# Nanobody designs against a Paenibacillus alvei leucine-rich repeat domain-containing protein

Target sequence: MKNLEVLNISTNEIRKIAANIKNLKELKMMDLGHNQIEAVPSEIRSLIKLKYLNLSDNKLRELLKKIGN

Starting nanobody, numbered sequentially along the chain: QVQLQESGGGLVQAGESLRLSCAASGGTFSDLTMGWFRQAPGKEREFVASIIISDGKTYAMDFVKGRFTISRDNSKNTLYLQMNSLKPEDTAVYYCAASTLRVNGNLSGLVDYWGQGTQVTVSS

The predicted pose of the binder on its target:
Amino acid sequence: MKNLEVLNISTNEIRKIAANIKNLKELKMMDLGHNQIEAVPSEIRSLIKLKYLNLSDNKLRELLKKIGN
Amino acid sequence: QVQLQESGGGLVQAGESLRLSCAASGGTFSDLTMGWFRQAPGKEREFVASIIISDGKTYAMDFVKGRFTISRDNSKNTLYLQMNSLKPEDTAVYYCAASTLRVNGNLSGLVDYWGQGTQVTVSS
């Protein structure tokens, strides 16, 4: 819900964080550990109250190579 | 605005050790999560290890566990990477990285500030 301050969805089979995460404007803590997430959406930055993010044991990659460069 | 300057890279033989340093200036050091990435020729930049500066919690990728240790010195606003038992496959440019979020885990996609990199070359 929009007033949620803590979101714990660790140890699931999540592959993607939906862009509508930006609607959780009161979120202070988010635990996404032990999932299959490959990237964090830019919308995470709109969570200005977010103080802690757990992303341990996921599939994150730094996507610096520019295809078609 | 945070500025990052790496040092300590060089040429070493397989099995030797090297310590990288990253001096941070600007901003508030204790608010950062910092880490190291590396990029070998022809490969993507990859996350190595991170530390939440305020409490010292660390996270490291399996390919370096037991060999690399990330640490920091809050009095010097400096991040370290102690690299032991170096292998030729560790040859890469190593980049210091910082995020303004407190993150436990891989910092990929979350880095706000990058250093310019320091070369580590491990010969057999």
């Amino acid at each position: 819900m929009k007033n949620l301050e803590v979101l714990n969805i660790s140890t699931n089979e999540i592959r993607k964080i939906a862009a509508n995460i930006k609607n959780l404007k009161e979120l202070k803590m988010m635990d996404l550990g032990h999932n299959q997430i490959e990237a964090v959406p830019s919308e995470i930055r709109s969570l200005i109250k977010l103080k802690y993010l757990n992303l341990s044991d996921n599939k994150l990659r730094e996507l610096l190579k520019k295809i078609g460069n | 605005q945070v500025q990052l300057q790496e040092s300590g890279g060089g040429l070493v033989q397989a099995g030797e050790s090297l310590r990288l340093s990253c001096a941070a200036s600007g901003g508030t050091f204790s608010d950062l999560t910092m880490g190291w990435f590396r990029q070998a020729p022809g490969k993507e930049r990859e996350f190595v290890a991170s530390i939440i500066i305020s409490d010292g919690k660390t996270y490291a990728m399996d390919f370096v566990k037991g060999r690399f240790t990330i640490s920091r010195d809050n009095s010097k606003n400096t991040l370290y990477l102690q690299m032991n038992s170096l292998k030729p496959e560790d040859t890469a440019v190593y980049y210091c990285a910082a995020s303004t979020l407190r993150v436990n885990g891989n910092l990929s996609g979350l880095v706000d500030y990058w250093g310019q990199g320091t070369q580590v070359t491990v010969s057999s």

All structures and changes in binding described here are predicted, not measured.

## Design 1: N104G and D112W

All told, the N104G/D112W variant is predicted to bind far more weakly than the starting nanobody. In CDR3, N104 hydrogen-bonds to target N54 and pairs its backbone with target L53, L55 and S56, while D112 forms a salt bridge with target R45. Glycine removes one side chain and tryptophan the other's charge, but the variant has no reliable pose to show which matters more.

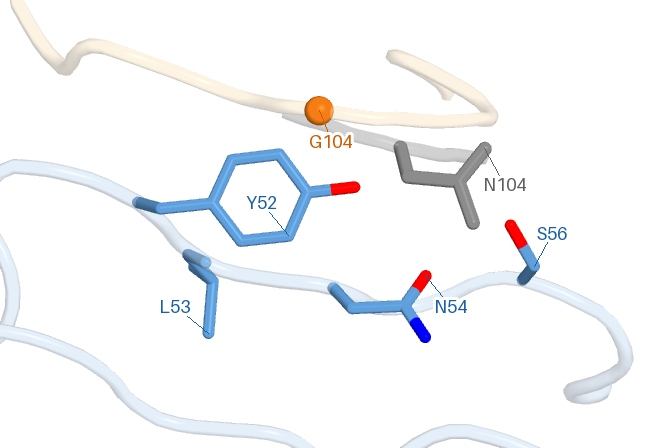
N104G beside target Y52, L53, N54 and S56, with the old side chain gray, the new one orange and target residues blue. Here and below, any dashes link polar atoms that lie close in one sampled model; some don't hold up in repeat predictions, and the text doesn't count them.

## Design 2: I52N and L101G

With I52N and L101G, computed binding is much weaker than for the working design, still the starting sequence. I52 in CDR2 only grazes target Y52, and L101 in CDR3 brushes target R45 and L50. Such light contacts hardly explain why the complex can no longer be modelled convincingly; the mutations may disturb the loops themselves.

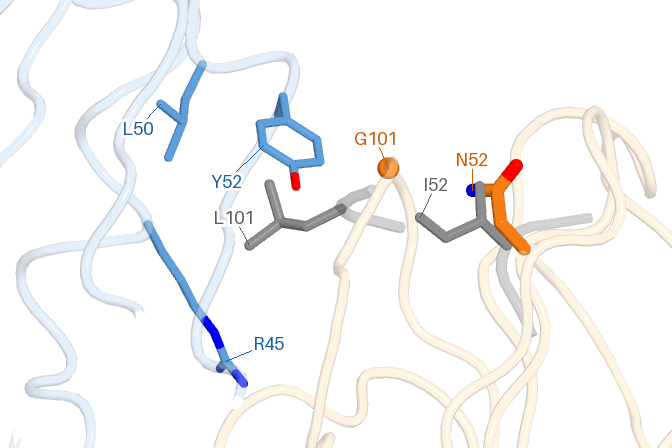
L101G and I52N with target R45, L50 and Y52.

## Design 3: K57L and Y59K

The predicted effect of K57L and Y59K, both in CDR2, is to reduce binding. Binder position 57 makes no lasting contact either way. Y59 packs against target S56 and hydrogen-bonds to the backbone of target D57, whereas lysine forms a salt bridge with D57. The charge pair may be a poor substitute for the ring and its hydroxyl.

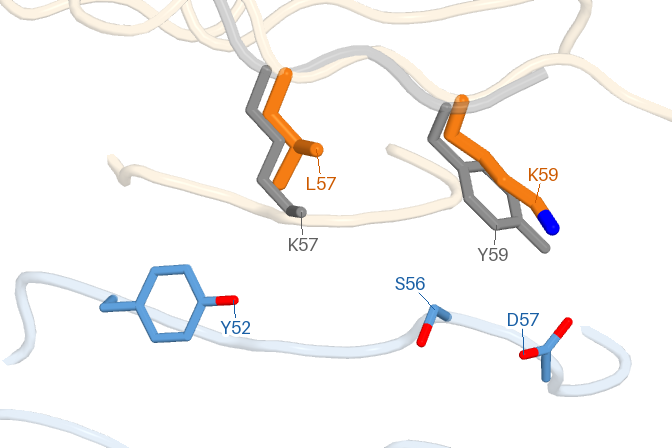
Y59K and K57L near target Y52, S56 and D57.

## Design 4: R102L and N106S

The R102L/N106S variant is expected to bind more weakly. Leucine keeps the arginine's packing on target Y52 and backbone pairing with L53, and extends the pairing to K51. Serine, however, loses the hydrogen bond from N106 to the backbone of target L60, and binder S108 slips off L60 too. I suspect the cost lies there.

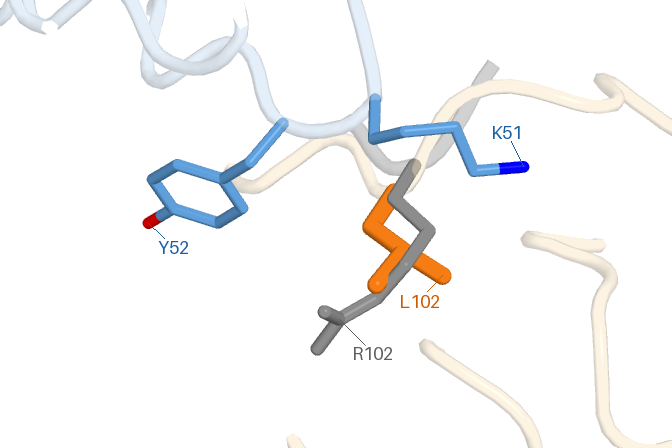
R102L beside target K51 and Y52.

## Design 5: N104K and N106S

Carrying N104K and N106S, the nanobody again falls below the working design in predicted binding. Lysine preserves the backbone pairing and the packing on target Y52 and N54, but not the hydrogen bond to N54. S106 scarcely reaches target L60, and binder S108 loses its hydrogen bond to the backbone of target E62. Both N106S variants thus loosen the hold on this target loop.

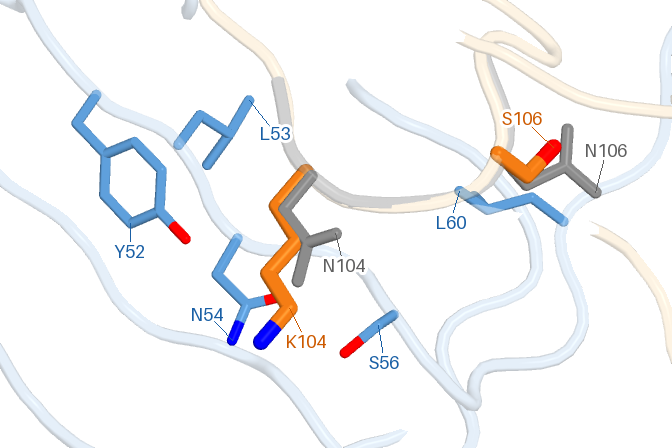
N104K and N106S with target Y52, L53, N54, S56 and L60.

## Design 6: L101E and N106Y

L101E with N106Y sharply reduces predicted binding. Glutamate puts a charge near the hydrophobic target L50, albeit also near target R45, and tyrosine replaces the small amide that bonds to the backbone of target L60. No dependable pose emerges, so either could be responsible.

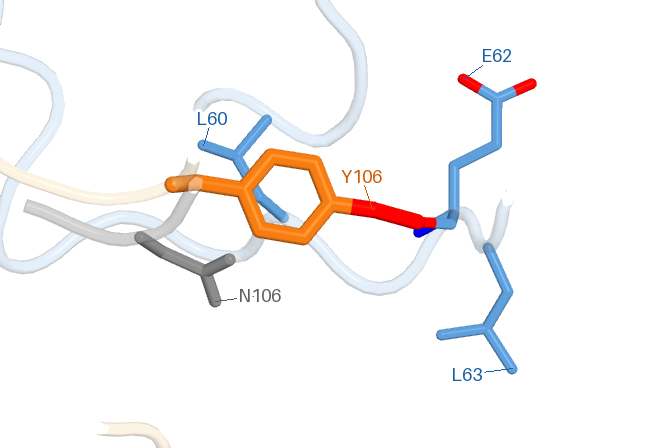
N106Y near target L60, E62 and L63.

## Design 7: L110I and V111E

Overall, the L110I/V111E variant is modelled as a weaker binder. L110 packs on target V40 and L53, with a backbone hydrogen bond to target R45; isoleucine instead lies against V40, I44 and R45. Glutamate, like the valine before it, only skims that arginine.

The whole pose shifts. Binder M61 gains target E62 and binder L101 gains target L50 and K51, but framework F37 leaves E62 and Y59 loses target S56 and D57, apparently an unfavorable exchange.

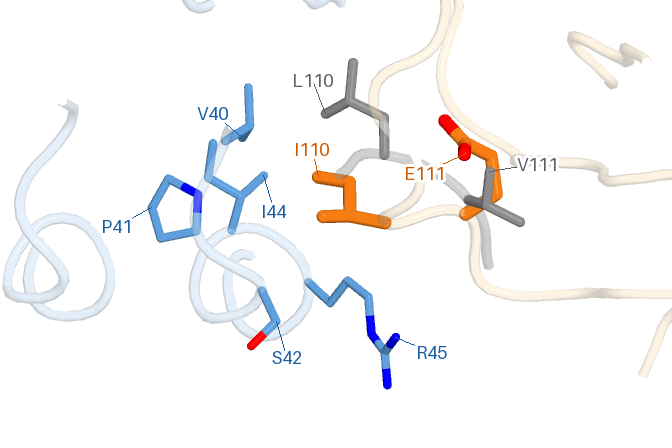
L110I and V111E with target V40, P41, S42, I44 and R45, the old binder superimposed on the new pose.

## Design 8: L101G and V103I

With L101G and V103I, computed binding is weaker than the working design's. Glycine gives up the leucine's light touch on target R45 and L50. V103 grazes target L53 and L55, and the larger isoleucine grazes only L53. These small losses suggest thinner coverage of the target's leucines.

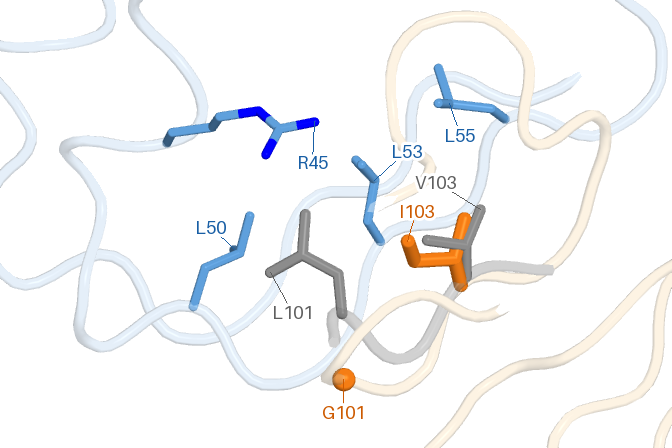
V103I and L101G with target R45, L50, L53 and L55.

## Design 9: R102S and N104G

What R102S and N104G do to predicted binding is lower it. Serine retains the contacts with target Y52 and L53 and adds a hydrogen bond to the backbone of K51. Glycine keeps the backbone pairing but loses all side-chain contact with target Y52 and N54, so pairing alone seems insufficient. Since a pose survives here, N104G by itself probably does not account for the collapse in design 1.

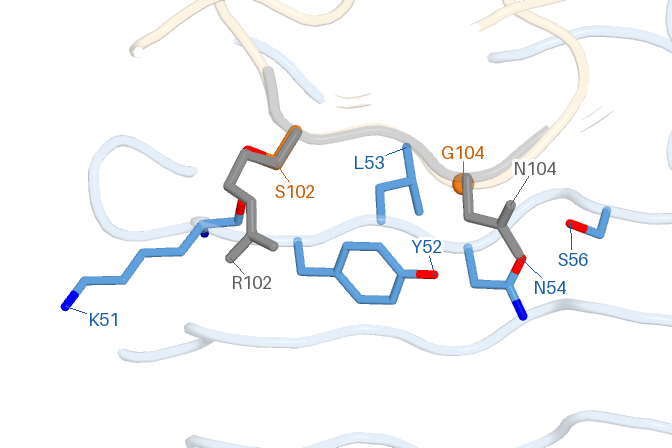
N104G and R102S along target K51, Y52, L53, N54 and S56.

## Design 10: Y59G and D112S

The Y59G/D112S variant is predicted to bind less strongly. Glycine abandons target S56 and D57, and serine loses the salt bridge to target R45, merely brushing target N69. Binder L110 also loses its backbone bond to that arginine, and framework W114 leaves target E62. New packing of binder L101 on target L50 does not appear to compensate.

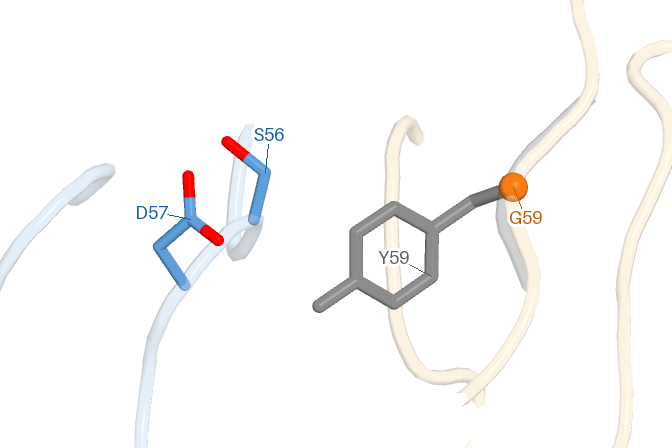
Y59G beside target S56 and D57.

## Design 11: L101Y and N104H

With L101Y and N104H, the nanobody is predicted to bind more strongly, and this becomes the working design. Where leucine only brushed the target, tyrosine packs on R45, L50 and L53; a broad ring suits both leucines and the aliphatic stem of an arginine. Binder R102 also gains backbone pairing with target K51, although L110 loses its backbone bond to target R45.

Histidine keeps the asparagine's packing and backbone pairing without its hydrogen bond to target N54, so that bond looks dispensable. The contacts point toward the tyrosine as the source of the gain, but neither mutation is tested alone.

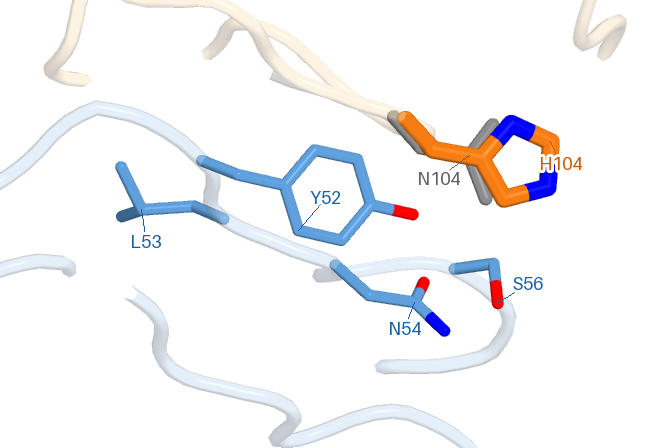
N104H beside target Y52, L53, N54 and S56.

## Design 12: Y59M and G109A

Adding Y59M and G109A cuts predicted binding steeply, leaving no credible pose. Methionine lacks the hydroxyl that tyrosine can offer the backbone of target D57. G109 hydrogen-bonds through its backbone to target E62, and even a methyl group might crowd that approach or alter the turn.

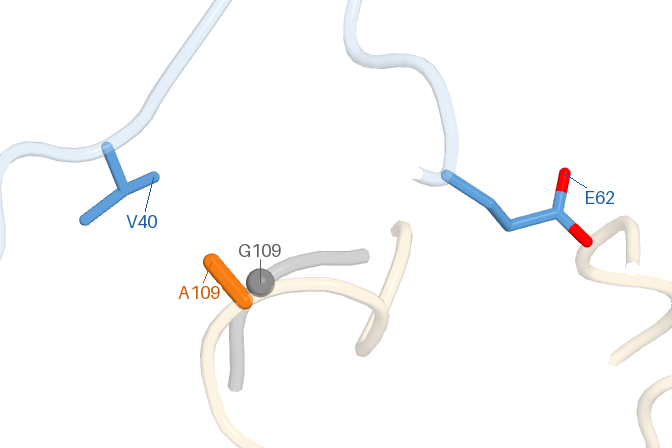
G109A near target V40 and E62.

## Design 13: R102L and L110I

All told, the R102L/L110I variant is expected to bind more strongly, and it takes over as the working design. L102 keeps the backbone pairing with target K51 and L53 and now packs on K51 as well as Y52; removing a positive charge beside that lysine may help. I110 adds target L55 to the contact with V40, and binder V103 settles onto target L53. This seems to outweigh H104 leaving target N54 and framework R45 leaving target L64.

Both mutations appeared in weaker variants, designs 4 and 7, so their partners there or the new Y101/H104 background presumably matter.

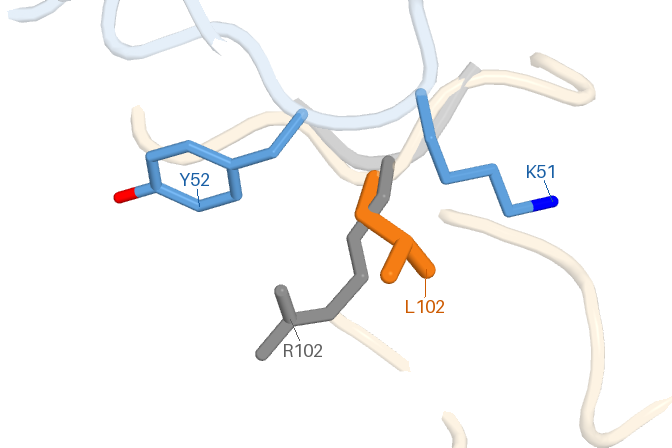
R102L with target K51 and Y52.

## Design 14: N106Y and I110L

With N106Y and the reversion I110L, computed binding drops below the working design's. Tyrosine spreads over target L55, N58, K59 and L60, hydrogen-bonding to the backbone of N58 instead of L60. Leucine trades target L55 for L53, while binder V103 loses L53 and S108 loses target R61. The tyrosine's wider reach may come at its neighbors' expense, though the reversion could equally be the cause.

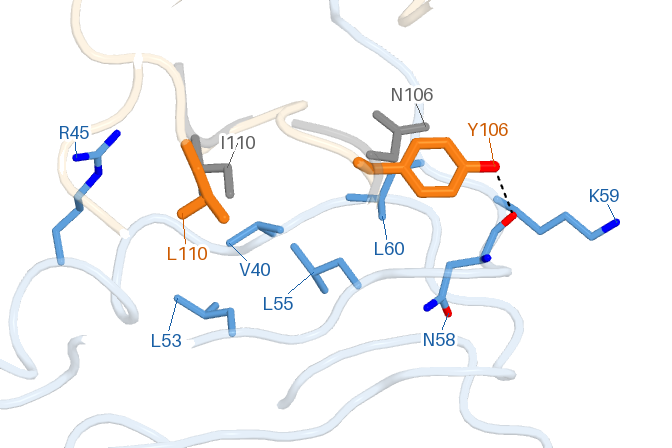
N106Y and I110L among target V40, R45, L53, L55 and N58 to L60.

## Design 15: N106W and I110Y

The modelled effect of N106W and I110Y is a large loss of binding. Bulky rings replace the amide at target L60 and the compact side chain against target V40 and L55. Crowding is plausible, but with no trustworthy pose it remains a guess.

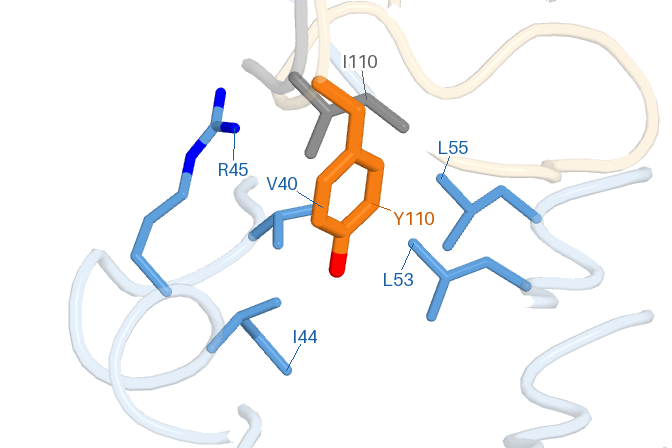
I110Y with target V40, I44, R45, L53 and L55, the variant superimposed on the earlier design's pose.

## Design 16: V103W and S108W

The V103W/S108W variant is predicted to bind far more weakly and cannot be placed with confidence. V103 nestles against target L53 and L55, and S108 lies close along target L60, R61 and E62. One or both sites probably lack room for tryptophan.

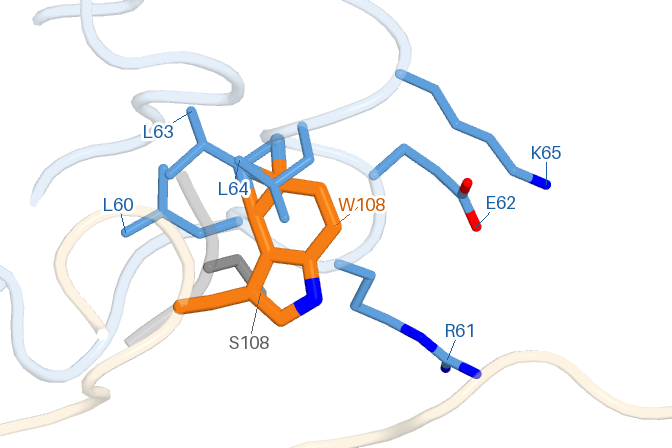
S108W beside the target segment from L60 to K65.

## What the target favors

The best design is design 13, carrying L101Y, R102L, N104H and L110I. Its predicted binding is far stronger than the starting nanobody's, with moderate confidence in the interface.

Final sequence: QVQLQESGGGLVQAGESLRLSCAASGGTFSDLTMGWFRQAPGKEREFVASIIISDGKTYAMDFVKGRFTISRDNSKNTLYLQMNSLKPEDTAVYYCAASTYLVHGNLSGIVDYWGQGTQVTVSS

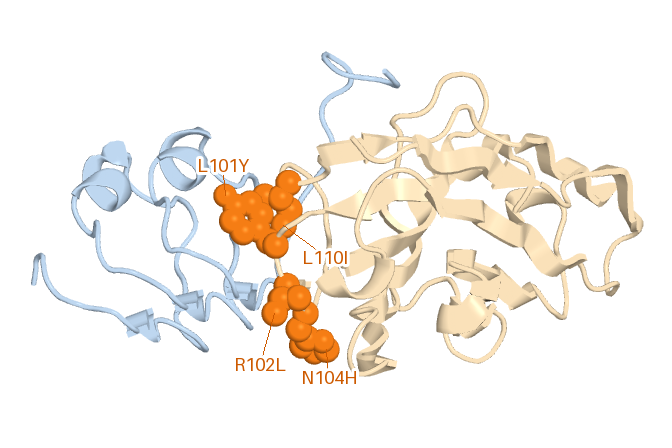
The final complex, with the target pale blue, the binder pale orange and side chains that differ from the start as orange spheres.

The predictions favor a CDR3 that pairs its backbone, through binder positions 102 and 104, with the target strand and flanking residues from K51 to S56. Around that pairing, they favor an aromatic at 101 over target R45, L50 and L53, leucine at 102 against target K51 and Y52, histidine at 104, and compact hydrophobes at 103 and 110 for target V40, L53 and L55.

The target loop from L60 to E62 appears to suit small residues: binder N106, S108 and G109, supported by framework F37 and W114. The favored designs also keep binder Y59 against target S56 and D57, and salt bridges from binder D112 to target R45 and binder E44 to target R61.

Because mutations always come in pairs, individual effects remain inferences. With that caveat, the predictions argue against glycine at binder 101 or 104, bulky rings at 103, 106, 108 or 110, and replacing Y59, N106, G109 or D112.